The target is a DUF1667 domain-containing protein.

Target sequence: MAERKERVTCIVCPVGCKIEVSVKDGEVLSVEGNACVRGVEYAKEECTSPKRVLTTLVSVRGGVLPVTSVKTTKPIPKELVSRAQWEISKVTLEAPVPIGKLVLGNLLGTGVDVVATRSVEARKAVGHR

Starting minibinder sequence: RRWVRRQRRRLRRIRERFGARAEEMVRRHERALDYIDDNPDNEFDEDEVDEMVDMVIYTLENR

The two are predicted to dock like this:
Amino acid sequence: MAERKERVTCIVCPVGCKIEVSVKDGEVLSVEGNACVRGVEYAKEECTSPKRVLTTLVSVRGGVLPVTSVKTTKPIPKELVSRAQWEISKVTLEAPVPIGKLVLGNLLGTGVDVVATRSVEARKAVGHR
Amino acid sequence: RRWVRRQRRRLRRIRERFGARAEEMVRRHERALDYIDDNPDNEFDEDEVDEMVDMVIYTLENR
Repeated sequence: MAERKERVTCIVCPVGCKIEVSVKDGEVLSVEGNACVRGVEYAKEECTSPKRVLTTLVSVRGGVLPVTSVKTTKPIPKELVSRAQWEISKVTLEAPVPIGKLVLGNLLGTGVDVVATRSVEARKAVGHR
Repeated sequence: RRWVRRQRRRLRRIRERFGARAEEMVRRHERALDYIDDNPDNEFDEDEVDEMVDMVIYTLENR
């Protein structure tokens, strides 16, 4: 696995340092850009917290499928997954659903969106009103 | 399909373990499995569904 460089803004002190952290397989290799020692520890914890993309289903009304798949646009903290799934479960989409349709914005205030990952066509009208 | 039956068993055990709390999530995933069984050309795959059921378990355990 190639190493990743992550950027975090430190919130420990009022300076708001932009800290770059190199991470490989959940281990911190280096930390740069900090102005204070506490920023180093903050950045390490932020970059090693377990996160995952949440993939789940939502109900679809009026479609050829009664559900479609959705995902978070970025990994979210693992401790938020439970709350996130409950929030997403409240949503019912109206067909047609295109891939990438915004399902929820700013999920739980994280700045992460939820988007549809499977298109669902609308069921044809019968020709009546 | 053997993997669909496995996921149905997982969902049944989730319903037994968590009761009413799980009912809506379990039903939603069961509907997806019903669609898969009825539509061999569907675009759901085994790994995708496995991950989604894992997420249901995780969510219910961490509430």

All structures and outcomes described here are computed rather than measured, so real binding may differ.

The first variant pairs F44->Q with M52->S. In the starting design, the initial parent, loop residue F44 rests against target R118, and M52 in helix 3 lies across target strand residues T55, T56 and L57. Predicted binding is diminished by the pair, and the parent is kept. The variant cannot be placed reliably on the target. Trading two large nonpolar side chains for polar ones probably costs packing, though the effect of each cannot be separated.

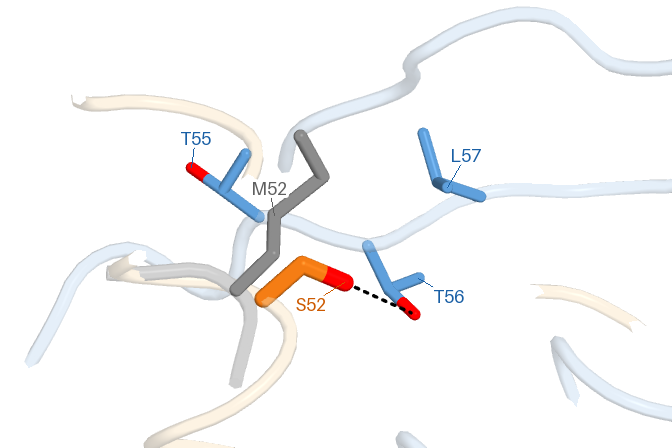
Binder mutation M52->S, with the old side chain in gray, the new one in orange, and target T55, T56 and L57 in blue. Dashes in these pictures mark polar contacts in a single prediction; the text counts only contacts that most of the models share.

M25->F changes a helix 2 methionine that touches Q85 and W86 on a target helix. All told, the variant is predicted to bind the target more strongly, and it becomes the parent. F25 keeps both contacts and also reaches target S89. A broad, rigid ring likely covers this helical surface better than a flexible methionine.

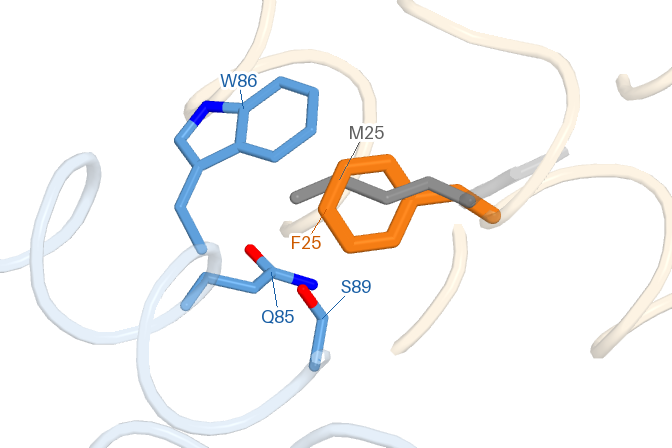
Binder mutation M25->F beside target Q85, W86 and S89.

R28->L and F44->I come together. The parent's R28, in helix 2, hydrogen bonds to target S59 and the backbone of L57 and S89, and lies against L57, V67 and S89. Binder F44 touches target L65 and R118. For this variant, the modelled interface binds far worse, and neither mutation is kept. L28 meets target L57 and S59 without hydrogen bonds, while I44 only grazes target R118. Lost polar contacts, lost loop packing or both could be responsible.

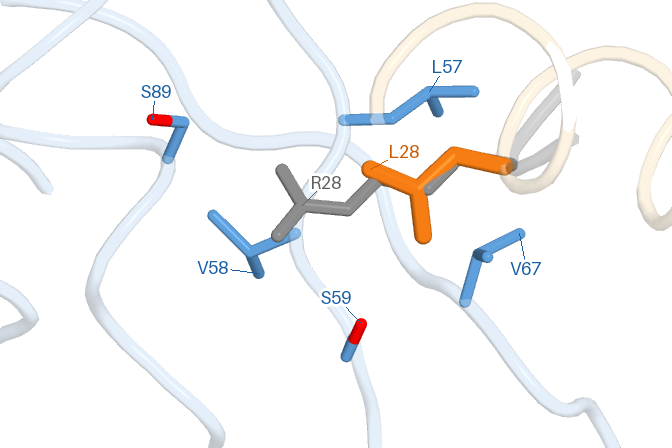
Binder mutation R28->L among target L57, V58, S59, V67 and S89.

M55->Y replaces a helix 3 methionine that leans on target loop residues R52 and L54. It would seem that the mutation leaves predicted affinity far lower, so the parent stands. No dependable arrangement of the complex emerges, which leaves no contacts to explain why tyrosine fares poorly in this parent.

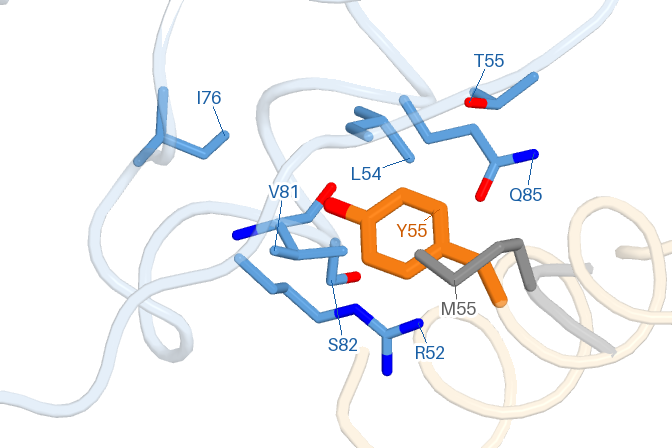
Binder mutation M55->Y overlaid on the parent's pose, near target R52, L54, T55 and V81.

Here R28->W and M55->S are examined together. They replace the arginine that hydrogen bonds to target L57, S59 and S89 and the methionine that touches target R52 and L54. Computed binding is greatly diminished, and both are set aside. The binder's placement is uncertain. Tryptophan may be too bulky for the arginine's site, or serine too short to reach the target loop, but the pair tests neither idea alone.

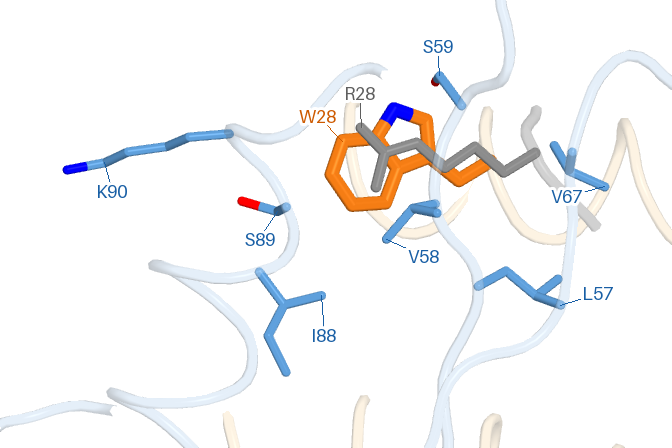
Binder mutation R28->W with target L57, S59, V67 and S89 among the surrounding residues.

A32->L enlarges a helix 2 alanine that scarcely reaches target L57 and V67. All told, this variant is expected to bind more strongly, and L32 is carried forward. The leucine settles against both of those strand residues. It plausibly fills space that alanine leaves empty, shielding a hydrophobic patch of the target from water.

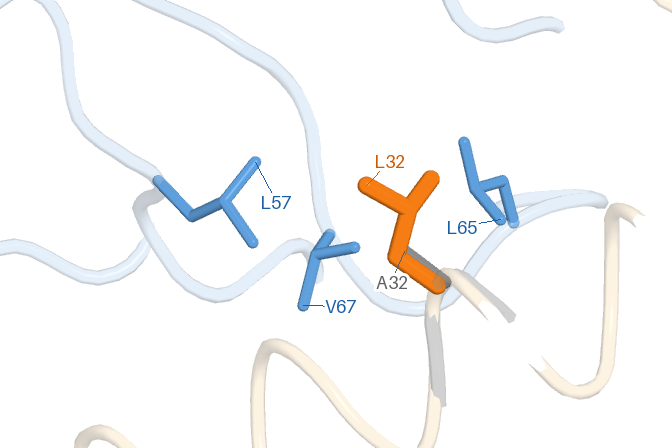
Binder mutation A32->L facing target L57, L65 and V67.

M55->Y is now tried in the parent carrying L32, where the methionine still touches target R52 and L54. For this variant, the interface is predicted to bind far worse, and methionine stays. The binder sits differently on the target, with Y55 against target T55 in place of the old partners. The shift suggests that this parent does not readily accommodate the ring in its original orientation.

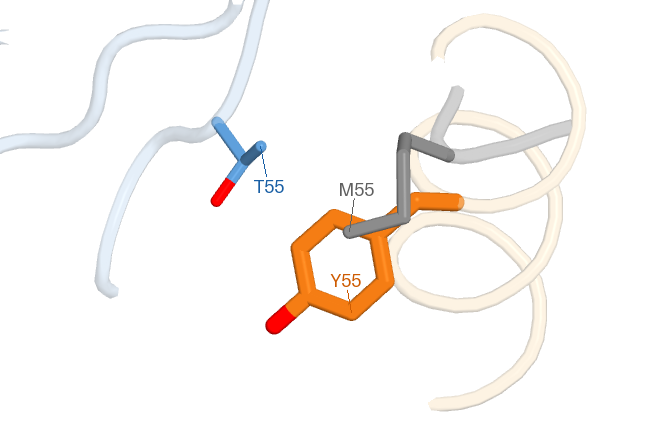
Binder mutation M55->Y beside target T55, with the parent overlaid on the variant's pose.

L60->Y alters a helix 3 leucine that rests on target W86. The mutation appears to leave computed affinity much lower, and it is dropped. Y60 still touches that tryptophan, but the neighboring binder residue T59 loses both its backbone hydrogen bond and its packing with target S82. The larger ring may push this end of the helix away, preserving its own contact at a neighbor's expense.

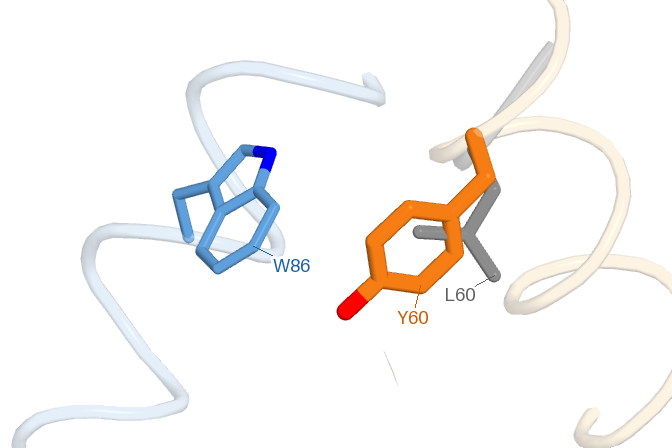
Binder mutation L60->Y next to target W86.

Here M55->N is examined, putting a small amide where methionine meets target R52 and L54. Predicted binding is enhanced by it, and the variant becomes the parent. N55 stays against target L54 and adds hydrogen bonds to target R52 and the backbone of target T55. The likely lesson is that this site offers polar partners that methionine leaves unused.

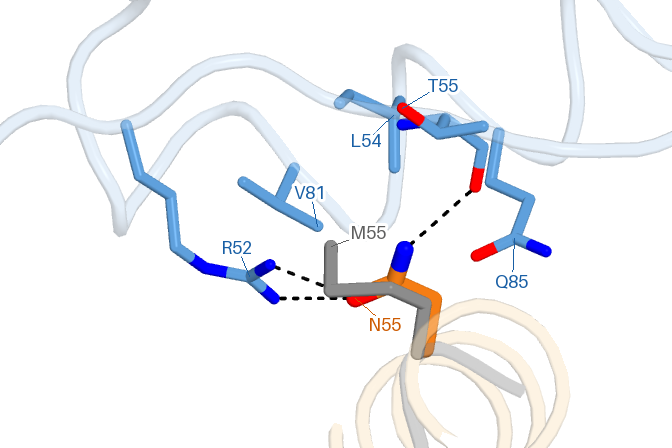
Binder mutation M55->N among target R52, L54, T55, V81 and Q85.

R28->I removes an arginine that, in this parent, hydrogen bonds to target S59 and the S89 backbone and touches V67 and S89. All told, the variant is modelled to bind about as well, and the parent is retained. I28 lies against target L57, V58, S59 and V67. Elsewhere, binder R31 gains a hydrogen bond to target S59 and binder Y35 meets target P66, while binder E48 loses its salt bridge to target R118. New packing and a substitute hydrogen bond seem to offset the losses.

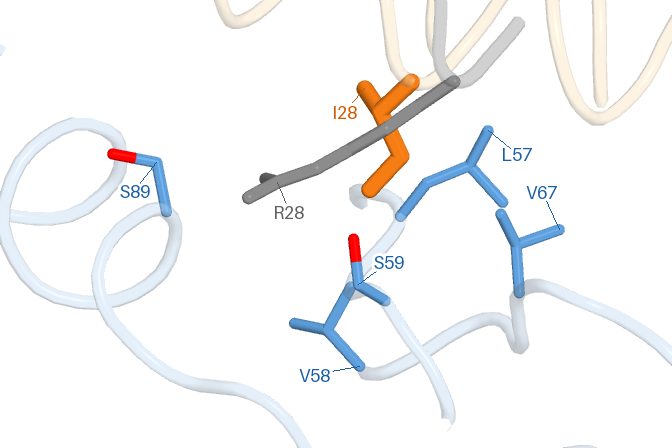
Binder mutation R28->I with target L57, V58, S59, V67 and S89.

T59->N changes a helix 3 threonine nestled against target S82, Q85 and W86, which hydrogen bonds to Q85 and, through its own backbone, to S82. For this variant, the computed interface binds far worse, so threonine remains. The prediction gives no trustworthy placement. Both side chains are polar, but asparagine lacks threonine's methyl group and branching next to the backbone, which may be what fits this spot.

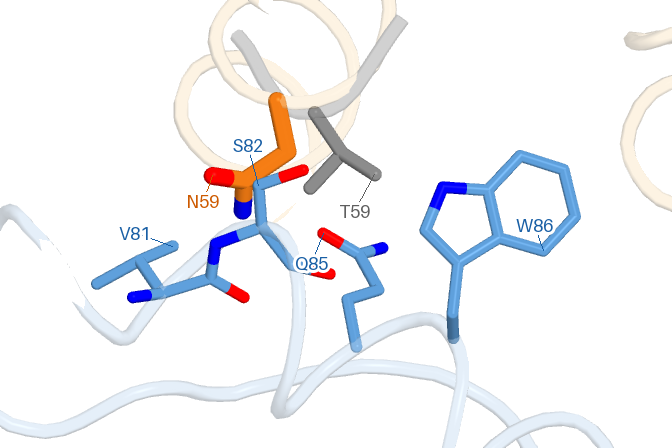
Binder mutation T59->N overlaid on the parent's pose, with target V81, S82, Q85 and W86.

E24->V and R31->A remove two charges from helix 2, where E24 only brushes target S59 and R31 leans on target P66. It would seem that the pair leaves predicted affinity higher, and both are carried forward. V24 now lies against target W86, while A31 hardly reaches target P66. Binder R28 gains contact with target V58, and the salt bridge from binder E48 to target R118 is lost. Extra nonpolar cover on the tryptophan is a plausible benefit, but neither mutation can be credited alone.

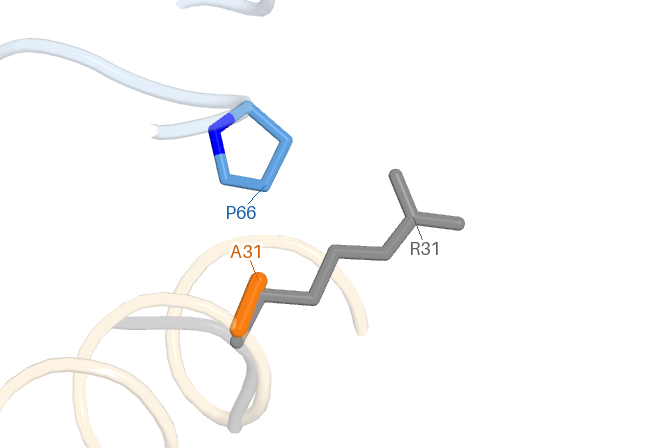
Binder mutation R31->A beside target P66.

Here L32->R is examined, at a leucine that touches target L57. Modelled binding is diminished by it, and leucine is kept. R32 still meets the same residue, and other contacts rearrange: binder N42, N55 and Y58 gain contacts with target R118, Q85 and K78, respectively. However, binder F44 leaves target R118, and binder N55 loses its hydrogen bond to the target T55 backbone. A charge is probably unwelcome on the hydrophobic patch that leucine covers.

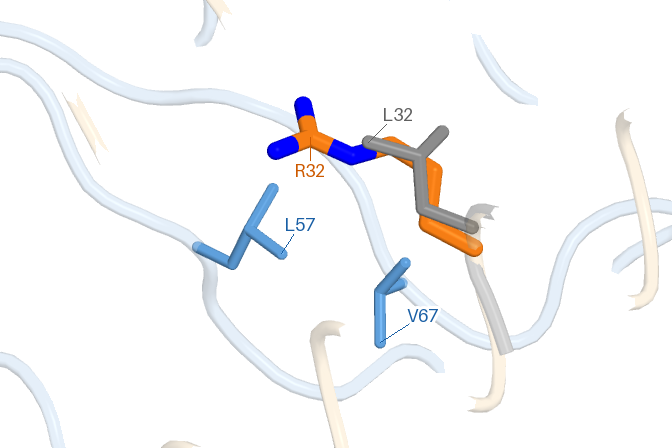
Binder mutation L32->R facing target L57 and V67.

R28->Y replaces the arginine, which now lies along target L57, V58, V67 and S89 and hydrogen bonds to S59 and the backbone of L57 and S89. All told, the variant is predicted to bind far more weakly, and arginine stays. The complex is too uncertain to show new contacts. A wide, rigid ring may fit poorly between the target's strands and helix, where both flexible arginine and compact isoleucine are accepted.

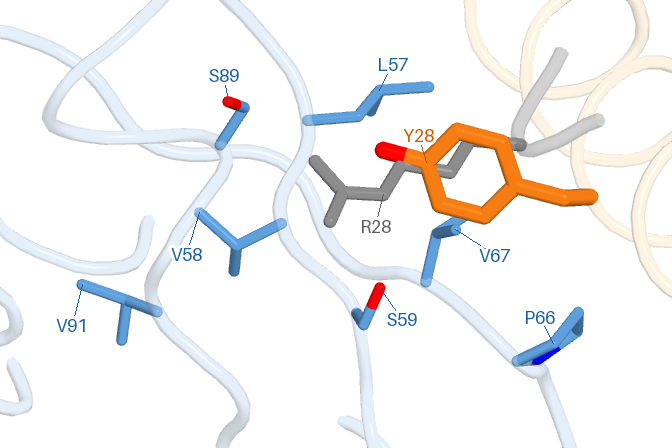
Binder mutation R28->Y amid target L57, V58, S59, P66, V67, S89 and V91.

F25->T and F44->E exchange two binder rings, the first resting on target Q85, W86 and S89 and the second on target L65 and R118. For this variant, the interface is expected to bind worse, and the parent is unchanged. Neither new residue holds a consistent contact, even though glutamate could in principle pair with target R118. Binder R28 loses packing with target V58 and S89, as does binder T59 with target W86, while binder E48 gains a hydrogen bond to target T117. Losing one or both aromatic surfaces likely outweighs that gain.

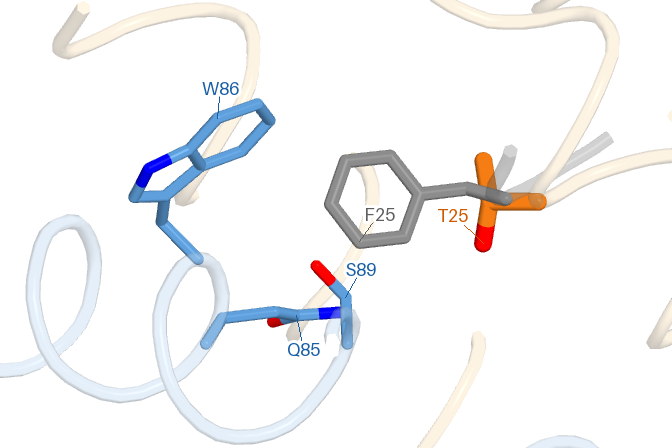
Binder mutation F25->T beside target Q85, W86 and S89.

N55->Y is combined with R63->Q. The parent's N55 touches target L54 and hydrogen bonds to R52 and the T55 backbone, while the binder's terminal R63 only skims target S82 and W86. The pair appears to leave computed affinity higher, and the variant becomes the parent. Y55 lies against target R52, L54 and V81 and hydrogen bonds to the V53 backbone. Q63 settles on target W86, and binder Y58 gains packing with target K78.

Tyrosine seems here to supply both a broad surface and a polar tip, yet it fares badly at this position in two earlier parents. The difference may come from R63->Q or from the inherited V24 and A31, and no variant distinguishes these possibilities. A mutation's outcome in one sequence need not hold in another.

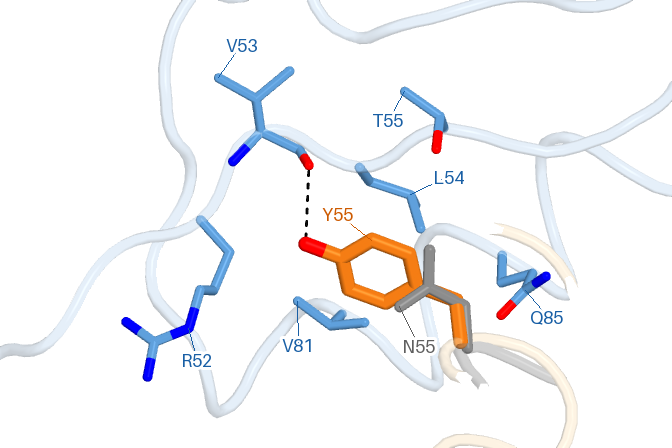
Binder mutation N55->Y among target R52, V53, L54, T55, V81 and Q85.

Here M52->I is examined, at the methionine spanning target T55, T56 and L57. Predicted binding is sharply diminished by it, and it is not kept. No reliable bound structure is obtained. Since isoleucine is also nonpolar and similar in size, shape is the likelier issue: an unbranched, flexible chain may lie along this strand in a way that a shorter, branched one cannot.

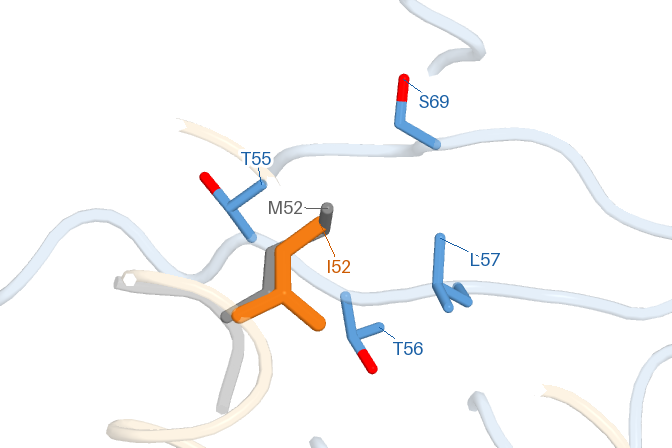
Binder mutation M52->I with target T55, T56, L57 and S69.

H29->Y changes a helix 2 histidine that sits against target L57. All told, the variant is computed to bind more weakly, so histidine remains. Y29 keeps the same partner, and the backbone of binder Y55 gains a hydrogen bond to target Q85. These contacts do not explain the decline.

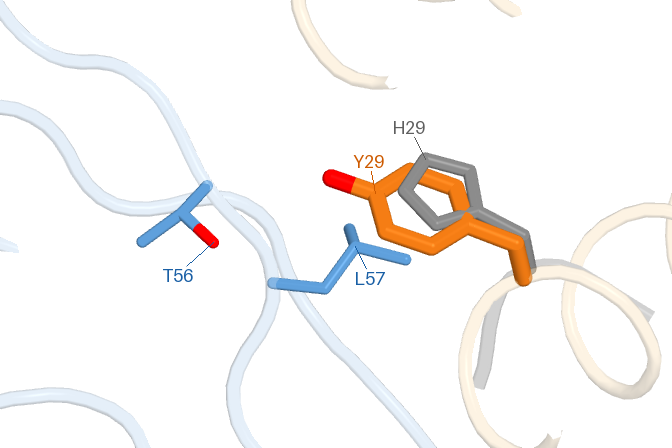
Binder mutation H29->Y next to target T56 and L57.

F44->L alters the binder loop's phenylalanine, which touches target L65 and R118. For this variant, the modelled interface binds far worse, and the parent is retained. The binder cannot be positioned with any certainty. Because F44 changes alone here, the result suggests that hydrophobicity is not enough, and that a flat aromatic face may be needed against the target's leucine and arginine.

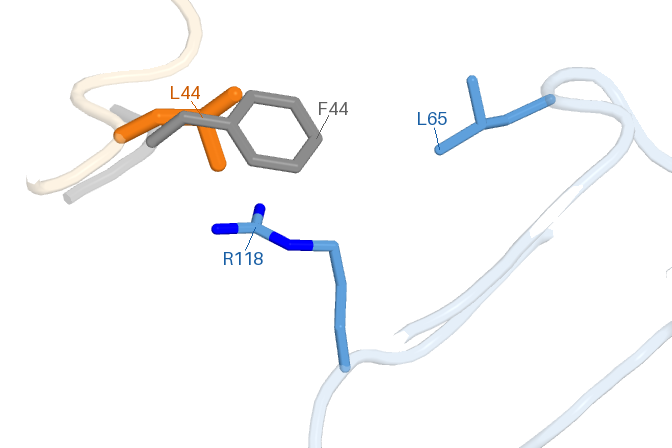
Binder mutation F44->L overlaid on the parent's pose, with target L65 and R118.

The best design overall carries E24->V, M25->F, R31->A, A32->L, M55->Y and R63->Q. It is predicted to bind far better than the starting design, and its interface is modelled with confidence.

Final sequence: RRWVRRQRRRLRRIRERFGARAEVFVRRHEALLDYIDDNPDNEFDEDEVDEMVDYVIYTLENQ

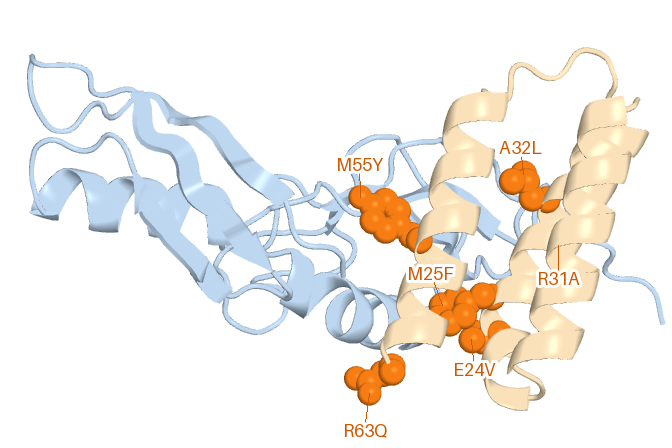
The whole final complex, with the target in pale blue, the binder in pale orange and the side chains that differ from the start as orange spheres.

The predictions favor a binder whose second and third helices cover two largely nonpolar areas, around target W86 and target L57. At W86 they favor an aromatic ring at binder position 25, threonine at 59 and leucine at 60, with V24 and Q63 adding contact, though each arrives alongside another mutation. At L57 they favor leucine at binder position 32, histidine at 29 and unbranched methionine at 52. Binder R28 links the two areas through hydrogen bonds, although isoleucine does about as well in the one parent where it is tried.

Around this core, the predictions favor phenylalanine at binder position 44, against target L65 and R118. Binder position 55 does best when it both packs and hydrogen bonds near target R52 and L54, using asparagine or, in a suitable surrounding sequence, tyrosine. Binder Y35 and Y58 also touch the target but are never varied.

In the binder, the predictions argue against an aromatic ring at 28, arginine at 32, tyrosine at 29 or 60, asparagine at 59, isoleucine at 52 and loss of the ring at 44.